Substitutions in a minibinder against a Pichia CoA-binding domain-containing protein

The target is a CoA-binding domain-containing protein from Pichia: MFFAPGRKYAVLGASTNRGKFGNKILRWYINHKLPVKPINPSAEEVEGVKAYPTLNKYIEDLSISDEPIGVSVVTPPQVSFEMFKEVLEKRNADKIASIWFQPGSFDSKVVKYVIEKLGVSKDSVISNNDCILVSGEGKLRDEI

The starting minibinder is: SRLERRLRAIEQALEDFVAEPPVRGLFSDDGDGSPETQRDQAELIAIMRDFKAAERAVEALSDPSSPAGLDLERSLDRIRAAFDELVEAVAAR

Backbone model:
């Protein structure tokens, strides 16, 4: 399952540009009252929310009592792969509970990596070209 | 059934379309954010929403020859036509 009660979220590729898809996804989380942080290499905030340059920087700010996070991926496959590789290198794999790859953000290499190396359950990885703006409300209702 | 085959055909066409590099920017952060890109994003999202609704309706349908089944055939016609138009519009740029 991608959503869970009390889970916090990240948007990997959350742009400050409201015309870009990463910004629209961040706003989807905000509008649904889900705790979310934008991951953006240079912005200090996006849509009024503190941004982090990497997933590891966000994970470092989590409290010990925080559950592992869900990640919406909007970055190209190569960028996504390098980000998840860094998570594993910093021994933060257990801090990722679920991953939703937006259409065009994945290939077989990165999906295999997050399941086999990072250890995210196959049932918690969405890589079927489903879009959160299309199916997110229904999944949220079904999973919470 | 015919409705199920049509759903699978549209689903495969959507998967093929979003896999192509020129379209990747519609659902990723490497798009240009232009009004044209935003229009294409909105249209594709609308098509996908209509497809998901049709998929649920087909799964719930007991008689494909009923008025509901015929309405679903027409819905799939509209979805496919809208998708084909979008594909052509994106390709023309």
């Amino acid at each position: 399952m991608f959503f869970a009660p009390g889970r916090k979220y990240a948007v990997l590729g959350a742009s400050t540009n409201r015309g870009k898809f990463g910004n629209k996804i961040l706003r989807w989380y905000i509008n649904h009252k889900l705790p979310v942080k934008p991951i953006n290499p240079s912005a200090e905030e996006v849509e009024g929310v503190k941004a982090y340059p990497t997933l590891n920087k966000y994970i470092e700010d989590l409290s010990i009592s925080d559950e592992p996070i869900g990640v919406s991926v909007v970055t190209p496959p190569q960028v996504s792969f390098e980000m998840f590789k860094e998570v594993l290198e910093k021994r933060n794999a257990d801090k990722i509970a679920s991953i939703w790859f937006q259409p065009g953000s994945f290939d077989s290499k990165v999906v295999k990596y997050v399941i086999e190396k990072l250890g995210v359950s196959k049932d918690s990885v969405i890589s079927n070209n489903d879009c959160i703006l299309v199916s997110g409300e229904g999944k949220l209702r079904d999973e919470i | 059934s015919r409705l199920e085959r049509r759903l699978r055909a549209i689903e495969q066409a959507l998967e093929d379309f979003v896999a192509e590099p020129p379209v990747r920017g519609l659902f990723s952060d490497d798009g240009d954010g232009s009004p044209e890109t935003q229009r294409d994003q909105a249209e594709l999202i609308a098509i996908m929403r209509d497809f998901k609704a049709a998929e649920r309706a087909v799964e719930a349908l007991s008689d494909p020859s009923s008025p509901a089944g015929l309405d679903l055939e027409r819905s799939l016609d509209r979805i496919r036509a809208a998708f084909d138009e979008l594909v052509e519009a994106v390709a023309a740029r």

All structures and binding outcomes here are computed predictions, not measurements.

Q: What happens when the binder's loop receives S28T?

A: Predicted affinity increases, and T28 enters the working design. Serine only grazes target F21 and V74, whereas threonine packs against target V74, G104 and S105. Binder D29 also gains hydrogen bonds to target S15, although R24 leaves target G104. The added methyl group probably fills space and helps seat the loop.

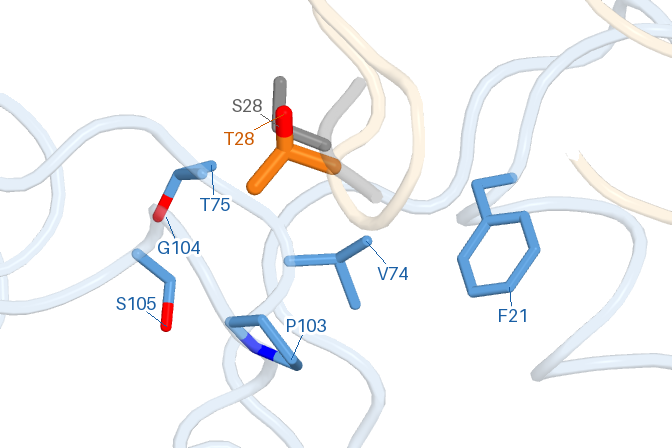
S28T near target V74, G104 and S105, with the old side chain gray, the new one orange and target residues blue. Only one of the repeated predictions is pictured each time, with dashes for its possible hydrogen bonds; the text counts only contacts that most of the models share.

Q: How does F27Q+I45Y+R49W fare?

A: The calculation strongly disfavors it, so the working design stays. Binder loop residue F27 normally lies against target F21, P103 and C131. On helix 2, I45 touches target F21, L133 and V134, while R49 hydrogen-bonds to the L133 backbone. The variant has no reliable placement. Lost nonpolar contact or added bulk could be responsible, but this step cannot separate them.

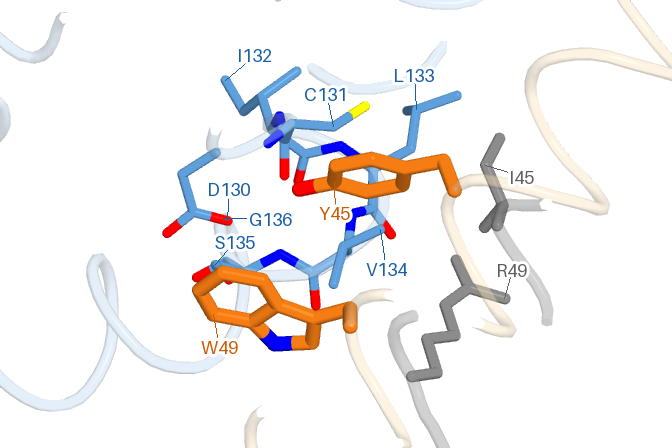
I45Y and R49W overlaid on the earlier pose, near target L133 and V134.

Q: What does Q41L do on helix 2?

A: Predicted affinity decreases, and Q41 is retained. Leucine keeps glutamine's contact with target F21 and adds K24. Elsewhere, binder V18, F27 and T28 lose target N129, C131 and G104 respectively, though some new loop contacts form. A polar amide may suit the neighborhood of the charged K24 better than leucine does.

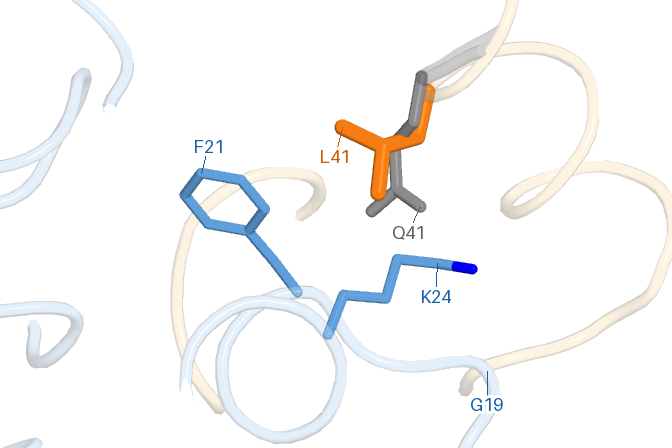
Q41L beside target G19, F21 and K24.

Q: What is the effect of L26Q+D29K+R49L?

A: Predicted affinity falls sharply, and no dependable pose emerges. In the working design, which stands, loop residue L26 brushes target F21, D29 hydrogen-bonds to target S15, G22 and V74, and R49 bonds to target L133. Lysine cannot accept hydrogen bonds as aspartate does, and leucine's side chain cannot donate them as arginine's does. Any of the three substitutions may contribute.

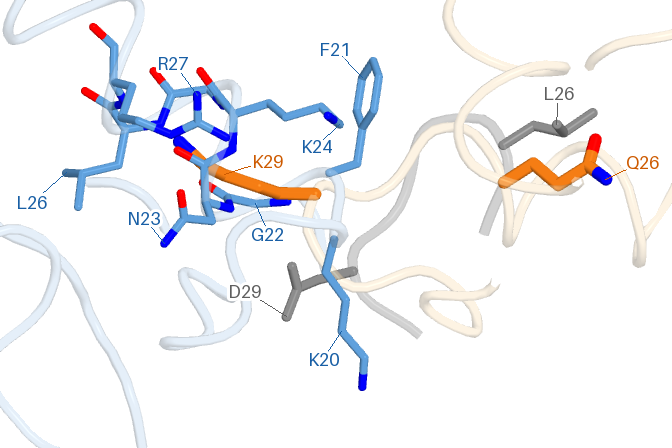
D29K and L26Q overlaid on the earlier pose, near target K20, F21 and G22.

Q: Does K52R, on helix 2, change the prediction?

A: Predicted affinity is essentially unchanged, so K52 stays. Lysine only skims the target, while arginine forms a salt bridge with target D130, hydrogen-bonds to the N128 backbone and packs on V134. Losses elsewhere, including binder V18's contact with target N129 and D29's bond to the target S15 backbone, may offset these gains.

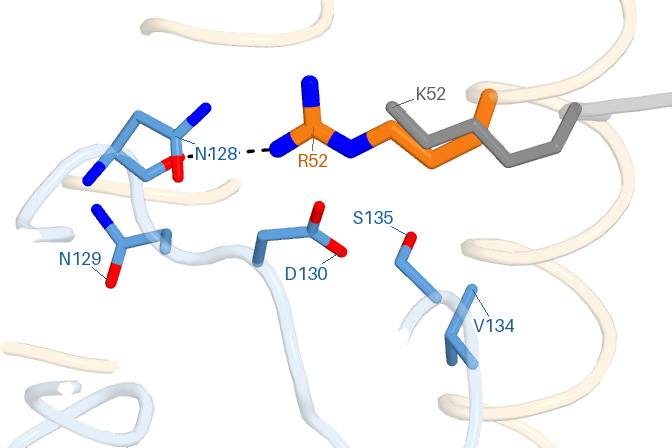
K52R near target N128, D130 and V134.

Q: What happens with I45Y alone?

A: It is strongly disfavored by the calculation and is discarded. Isoleucine fits against the nonpolar target residues F21, L133 and V134, but with tyrosine the binder finds no convincing pose. A large ring with a polar tip probably cannot fit there. This substitution would be enough to explain the result of F27Q+I45Y+R49W.

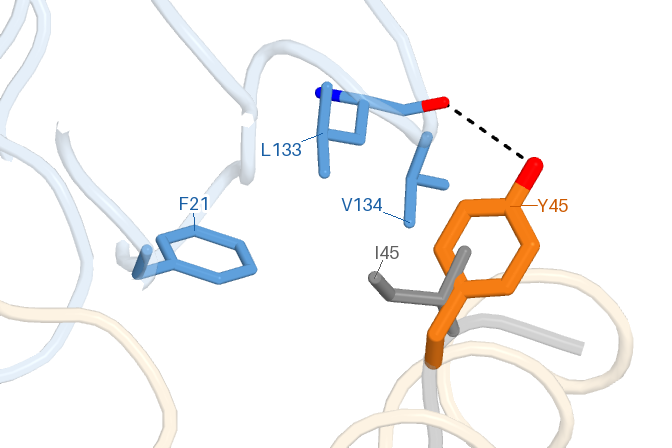
I45Y beside target F21, L133 and V134.

Q: How does the loop respond to D29S?

A: The calculation has no clear preference, and D29 remains. Serine gives up aspartate's hydrogen bonds to target S15 and G22, but keeps the contact with G13 and the backbone-to-backbone bond with V74, and adds T75. Binder R24 also reaches target P77 and G104. A small polar residue that preserves the backbone pairing seems sufficient.

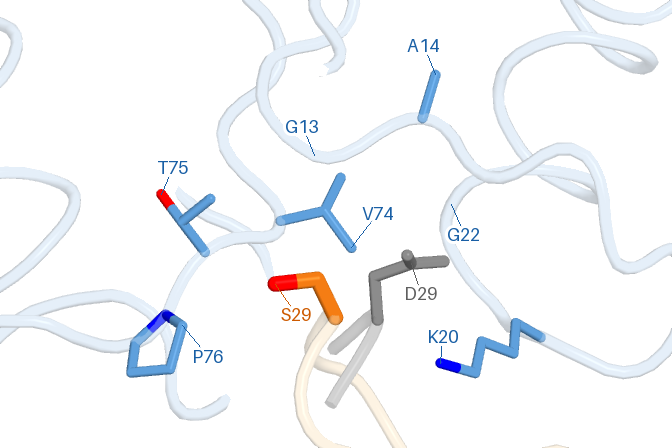
D29S near target G13, G22, V74 and T75.

Q: What follows from V18L+P21Y+T28S?

A: Predicted affinity drops, and the set is not kept. On helix 1, L18 retains target N129 but loses P103. Binder loop position 21 makes no lasting contact as either residue. S28 gives up threonine's close packing, and binder D29 loses its bonds to target S15. This reverses the gain from S28T, which plausibly explains the drop, though the other substitutions may contribute.

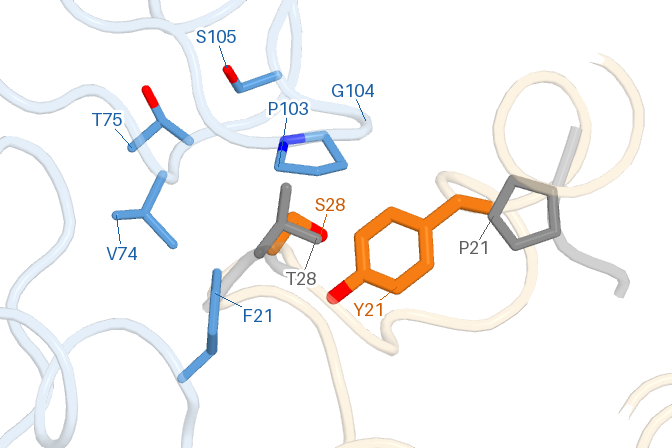
T28S and P21Y, with target V74, G104 and S105 among the residues drawn.

Q: How does the calculation treat L26F+D32E+I45L?

A: It strongly disfavors the combination, leaving the working design as it is. F26 grazes target F21 just as leucine does, and loop residue E32 loses aspartate's faint contact with target K20. L45 keeps target F21 and L133 but exchanges V134 for C131. Binder D29 loses bonds to the target S15 and G22 backbones. The loop may be displaced, but no single cause is isolated.

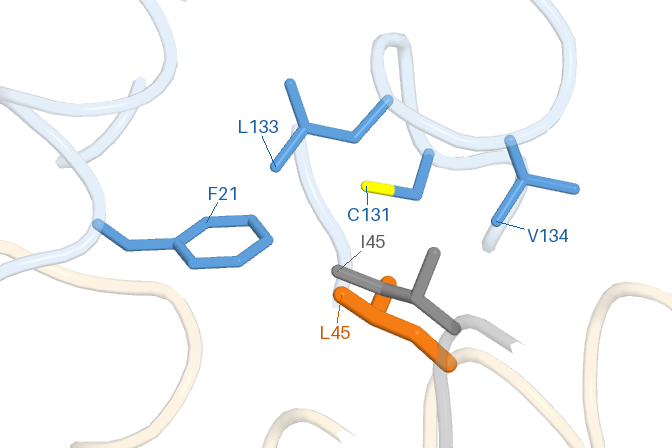
I45L among target F21, C131, L133 and V134.

Q: What does T28N+D32E+R49P do?

A: A large decrease in predicted affinity results, with no trustworthy pose, and the set is dropped. It replaces T28, which packs on target V74, G104 and S105; D32, which brushes target K20; and R49, which contacts target L133 and V134. Asparagine lacks threonine's methyl group, and proline tends to break helices. Both are plausible, untested explanations.

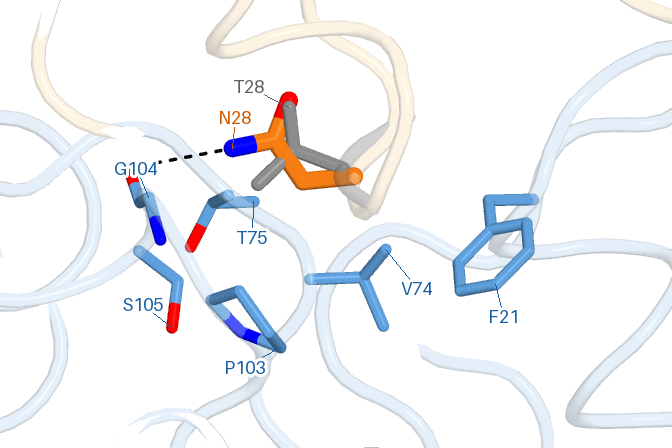
T28N near target V74, G104 and S105.

Q: What comes of E11Q+F27L+K52R?

A: The calculation favors it, and all three substitutions join the working design. On helix 1, E11 has no stable contact, but Q11 hydrogen-bonds to the target N128 backbone, its amide supplying a donor that glutamate lacks. L27 keeps target F21 and P103 while releasing C131. R52 bonds to the target N128 and N129 backbones and forms a salt bridge with D130. Binder E15 and M48 also gain contacts with target N129 and D130 respectively. Since K52R alone is neutral, the gain presumably involves one or both of its partners.

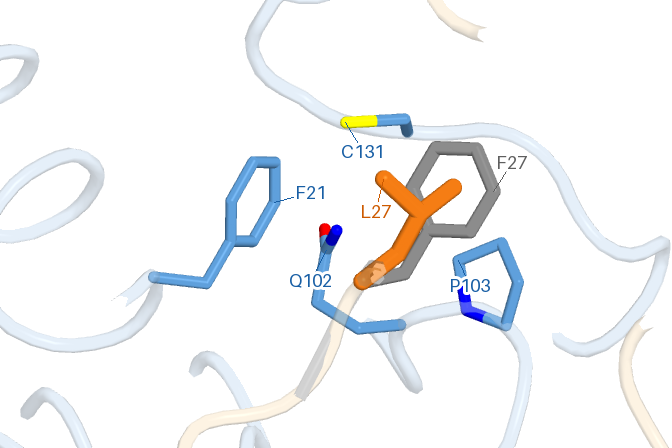
F27L near target F21, P103 and C131.

Q: What is the result of V18I+D30E+D50S?

A: Predicted affinity holds about level, and the working design is unchanged. I18 packs on target P103 as valine does, and loop residue E30 keeps aspartate's contact with target P76. Position 50 on helix 2 makes no lasting contact either way. Some hydrogen bonds trade places elsewhere, but these conservative interface substitutions appear to be tolerated together.

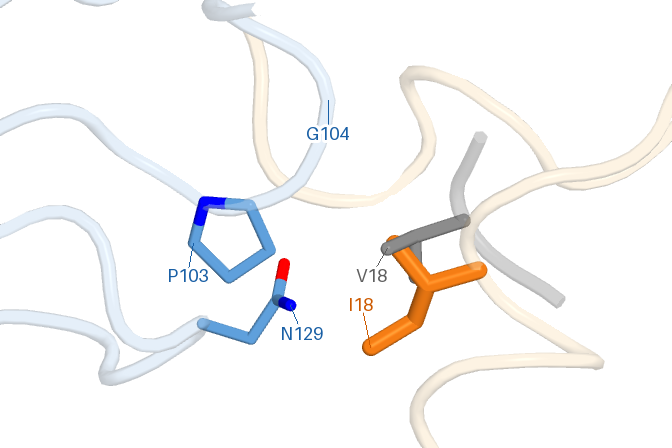
V18I near target P103, G104 and N129.

Q: How does E15K+D29L+M48K fare?

A: Predicted affinity decreases greatly, and none of it is carried forward. The binder shifts on the target. K15 on helix 1 loses target N129, and K48 on helix 2 keeps V134 but loses D130. L29 leaves target G13, S15 and G22, and its backbone pairs with P103 instead of V74. Binder R56 ends up near the like-charged target R141. Leucine may be ill suited to the polar site at position 29, but the lysines could share responsibility.

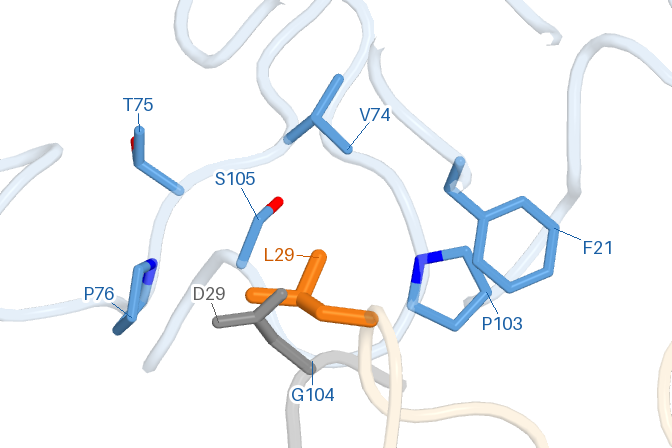
D29L near target V74, P76, P103 and G104, with the earlier binder overlaid on the variant's pose.

Q: What does G31S do in the loop?

A: It makes little difference to the calculation, so G31 is kept. Both residues hydrogen-bond to target K20 through their backbone, which probably explains why a small side chain can be added. Nearby, binder L27 gains a bond to target Q102, while D29 gains one to target K20 and loses one to S15.

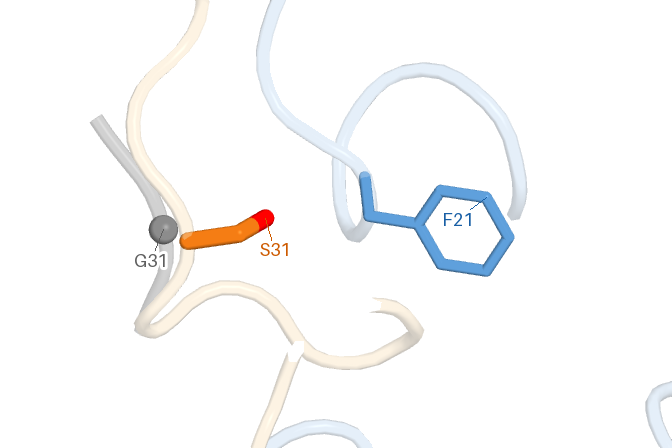
G31S beside target F21.

Q: What happens with L26E?

A: The calculation strongly disfavors it, and L26 stays. Leucine only brushes target F21, and glutamate makes no lasting contact, so direct contacts do not explain so large an effect. However, binder L27 loses target P103, T28 loses S105, and D29 loses its bond to the S15 backbone. L26 may hold the loop in shape, which would fit the poor predictions for the combinations containing L26Q and L26F.

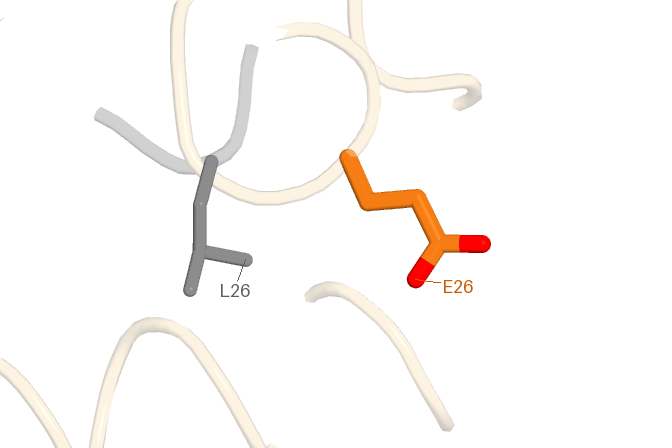
L26E, with the earlier binder overlaid on the variant's pose and no target residue close enough to draw.

Q: How does L44F, on helix 2, affect the design?

A: Predicted affinity stays much the same, and the substitution is not adopted. Leucine has no stable target contact, whereas the larger phenylalanine reaches target P103. Rings often pack well on proline, but any benefit may be canceled as binder E15 loses target N129 and T28 loses target S105.

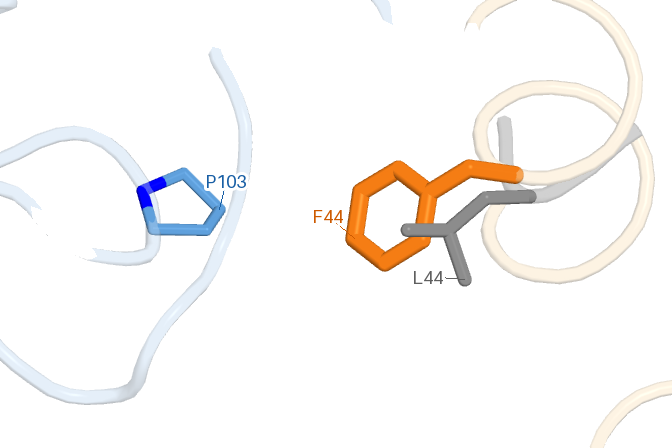
L44F beside target P103.

Q: What is the outcome of V18I+Q38V+M48L?

A: Predicted affinity falls steeply, so the working design stands. I18 touches target N129 as well as P103. On helix 2, V38 keeps target G19 but cannot make glutamine's hydrogen bond to K24. L48 only skims the target, where the longer, flexible methionine packs on D130 and V134. V18I is tolerated in an earlier combination, so suspicion falls on Q38V, M48L or both.

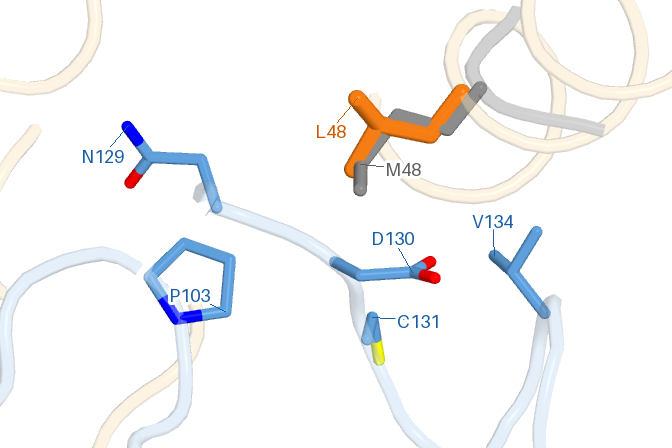
M48L near target N129, D130, C131 and V134.

Q: What does E85R do on helix 3?

A: The calculation is indifferent to it, and E85 remains. Neither residue makes a lasting contact with the target, so the charge reversal probably lies too far from the interface to matter.

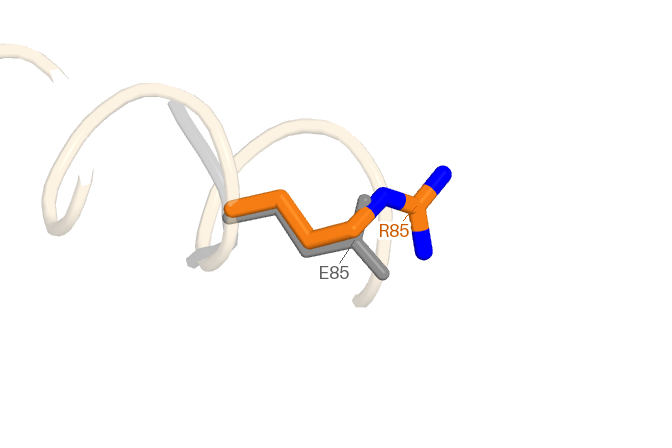
E85R, with no target residue close enough to draw.

Q: How does T28V compare with the working design?

A: Predicted affinity is about equal, and T28 is retained. Valine keeps target G104 and S105 and exchanges V74 for T75 and P76, with some rearrangement of neighboring loop contacts. It resembles threonine in shape but has no hydroxyl. Since serine does less well here, the branched shape probably matters more than the hydroxyl.

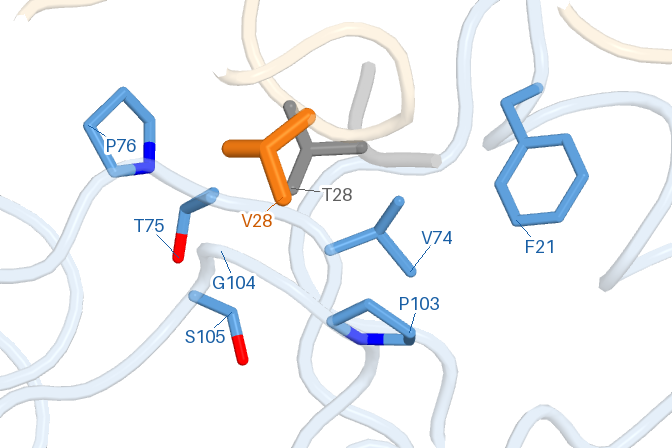
T28V near target V74, T75, P76, G104 and S105.

The best design overall carries E11Q+F27L+S28T+K52R. The calculation strongly favors it over the start and models its interface with confidence.

Its sequence is: SRLERRLRAIQQALEDFVAEPPVRGLLTDDGDGSPETQRDQAELIAIMRDFRAAERAVEALSDPSSPAGLDLERSLDRIRAAFDELVEAVAAR

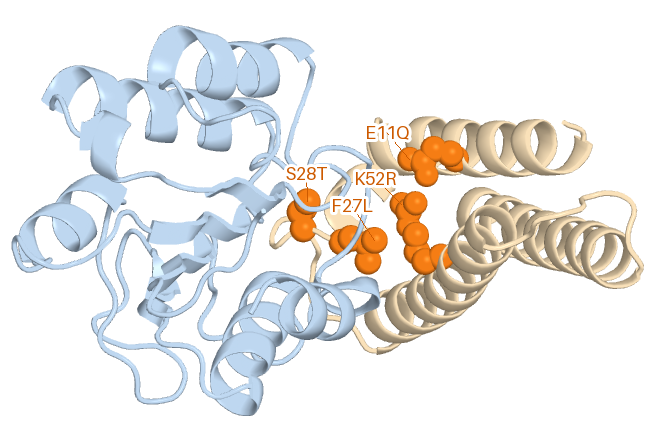
The final complex, with the target pale blue, the binder pale orange and side chains that differ from the start as orange spheres.

The predictions favor a binder that meets this target with a closely fitted loop and helix 2, supported by helix 1. In the loop, they favor leucine at 26, a nonpolar residue at 27 against target F21 and P103, and threonine or valine at 28 against target G104 and S105. Position 29 does well with aspartate or serine, its backbone paired with target V74.

On helix 2, the favored design keeps glutamines at 38 and 41 near target K24 and F21, isoleucine at 45 against target F21 and L133, methionine at 48 against V134, and arginine at 49 bonded to the L133 backbone. The target's N128 to D130 stretch is met by the hydrogen-bond donors Q11 and R52, favored as a set with L27, while binder V18 covers target P103.

The predictions argue against tyrosine at 45, glutamate at 26 and leucine at 41. Combinations that put lysine or leucine at 29, or replace Q38, M48 or R49, are also disfavored, although the individual causes remain uncertain. An added contact, as with K52R or L44F alone, does not by itself raise predicted affinity.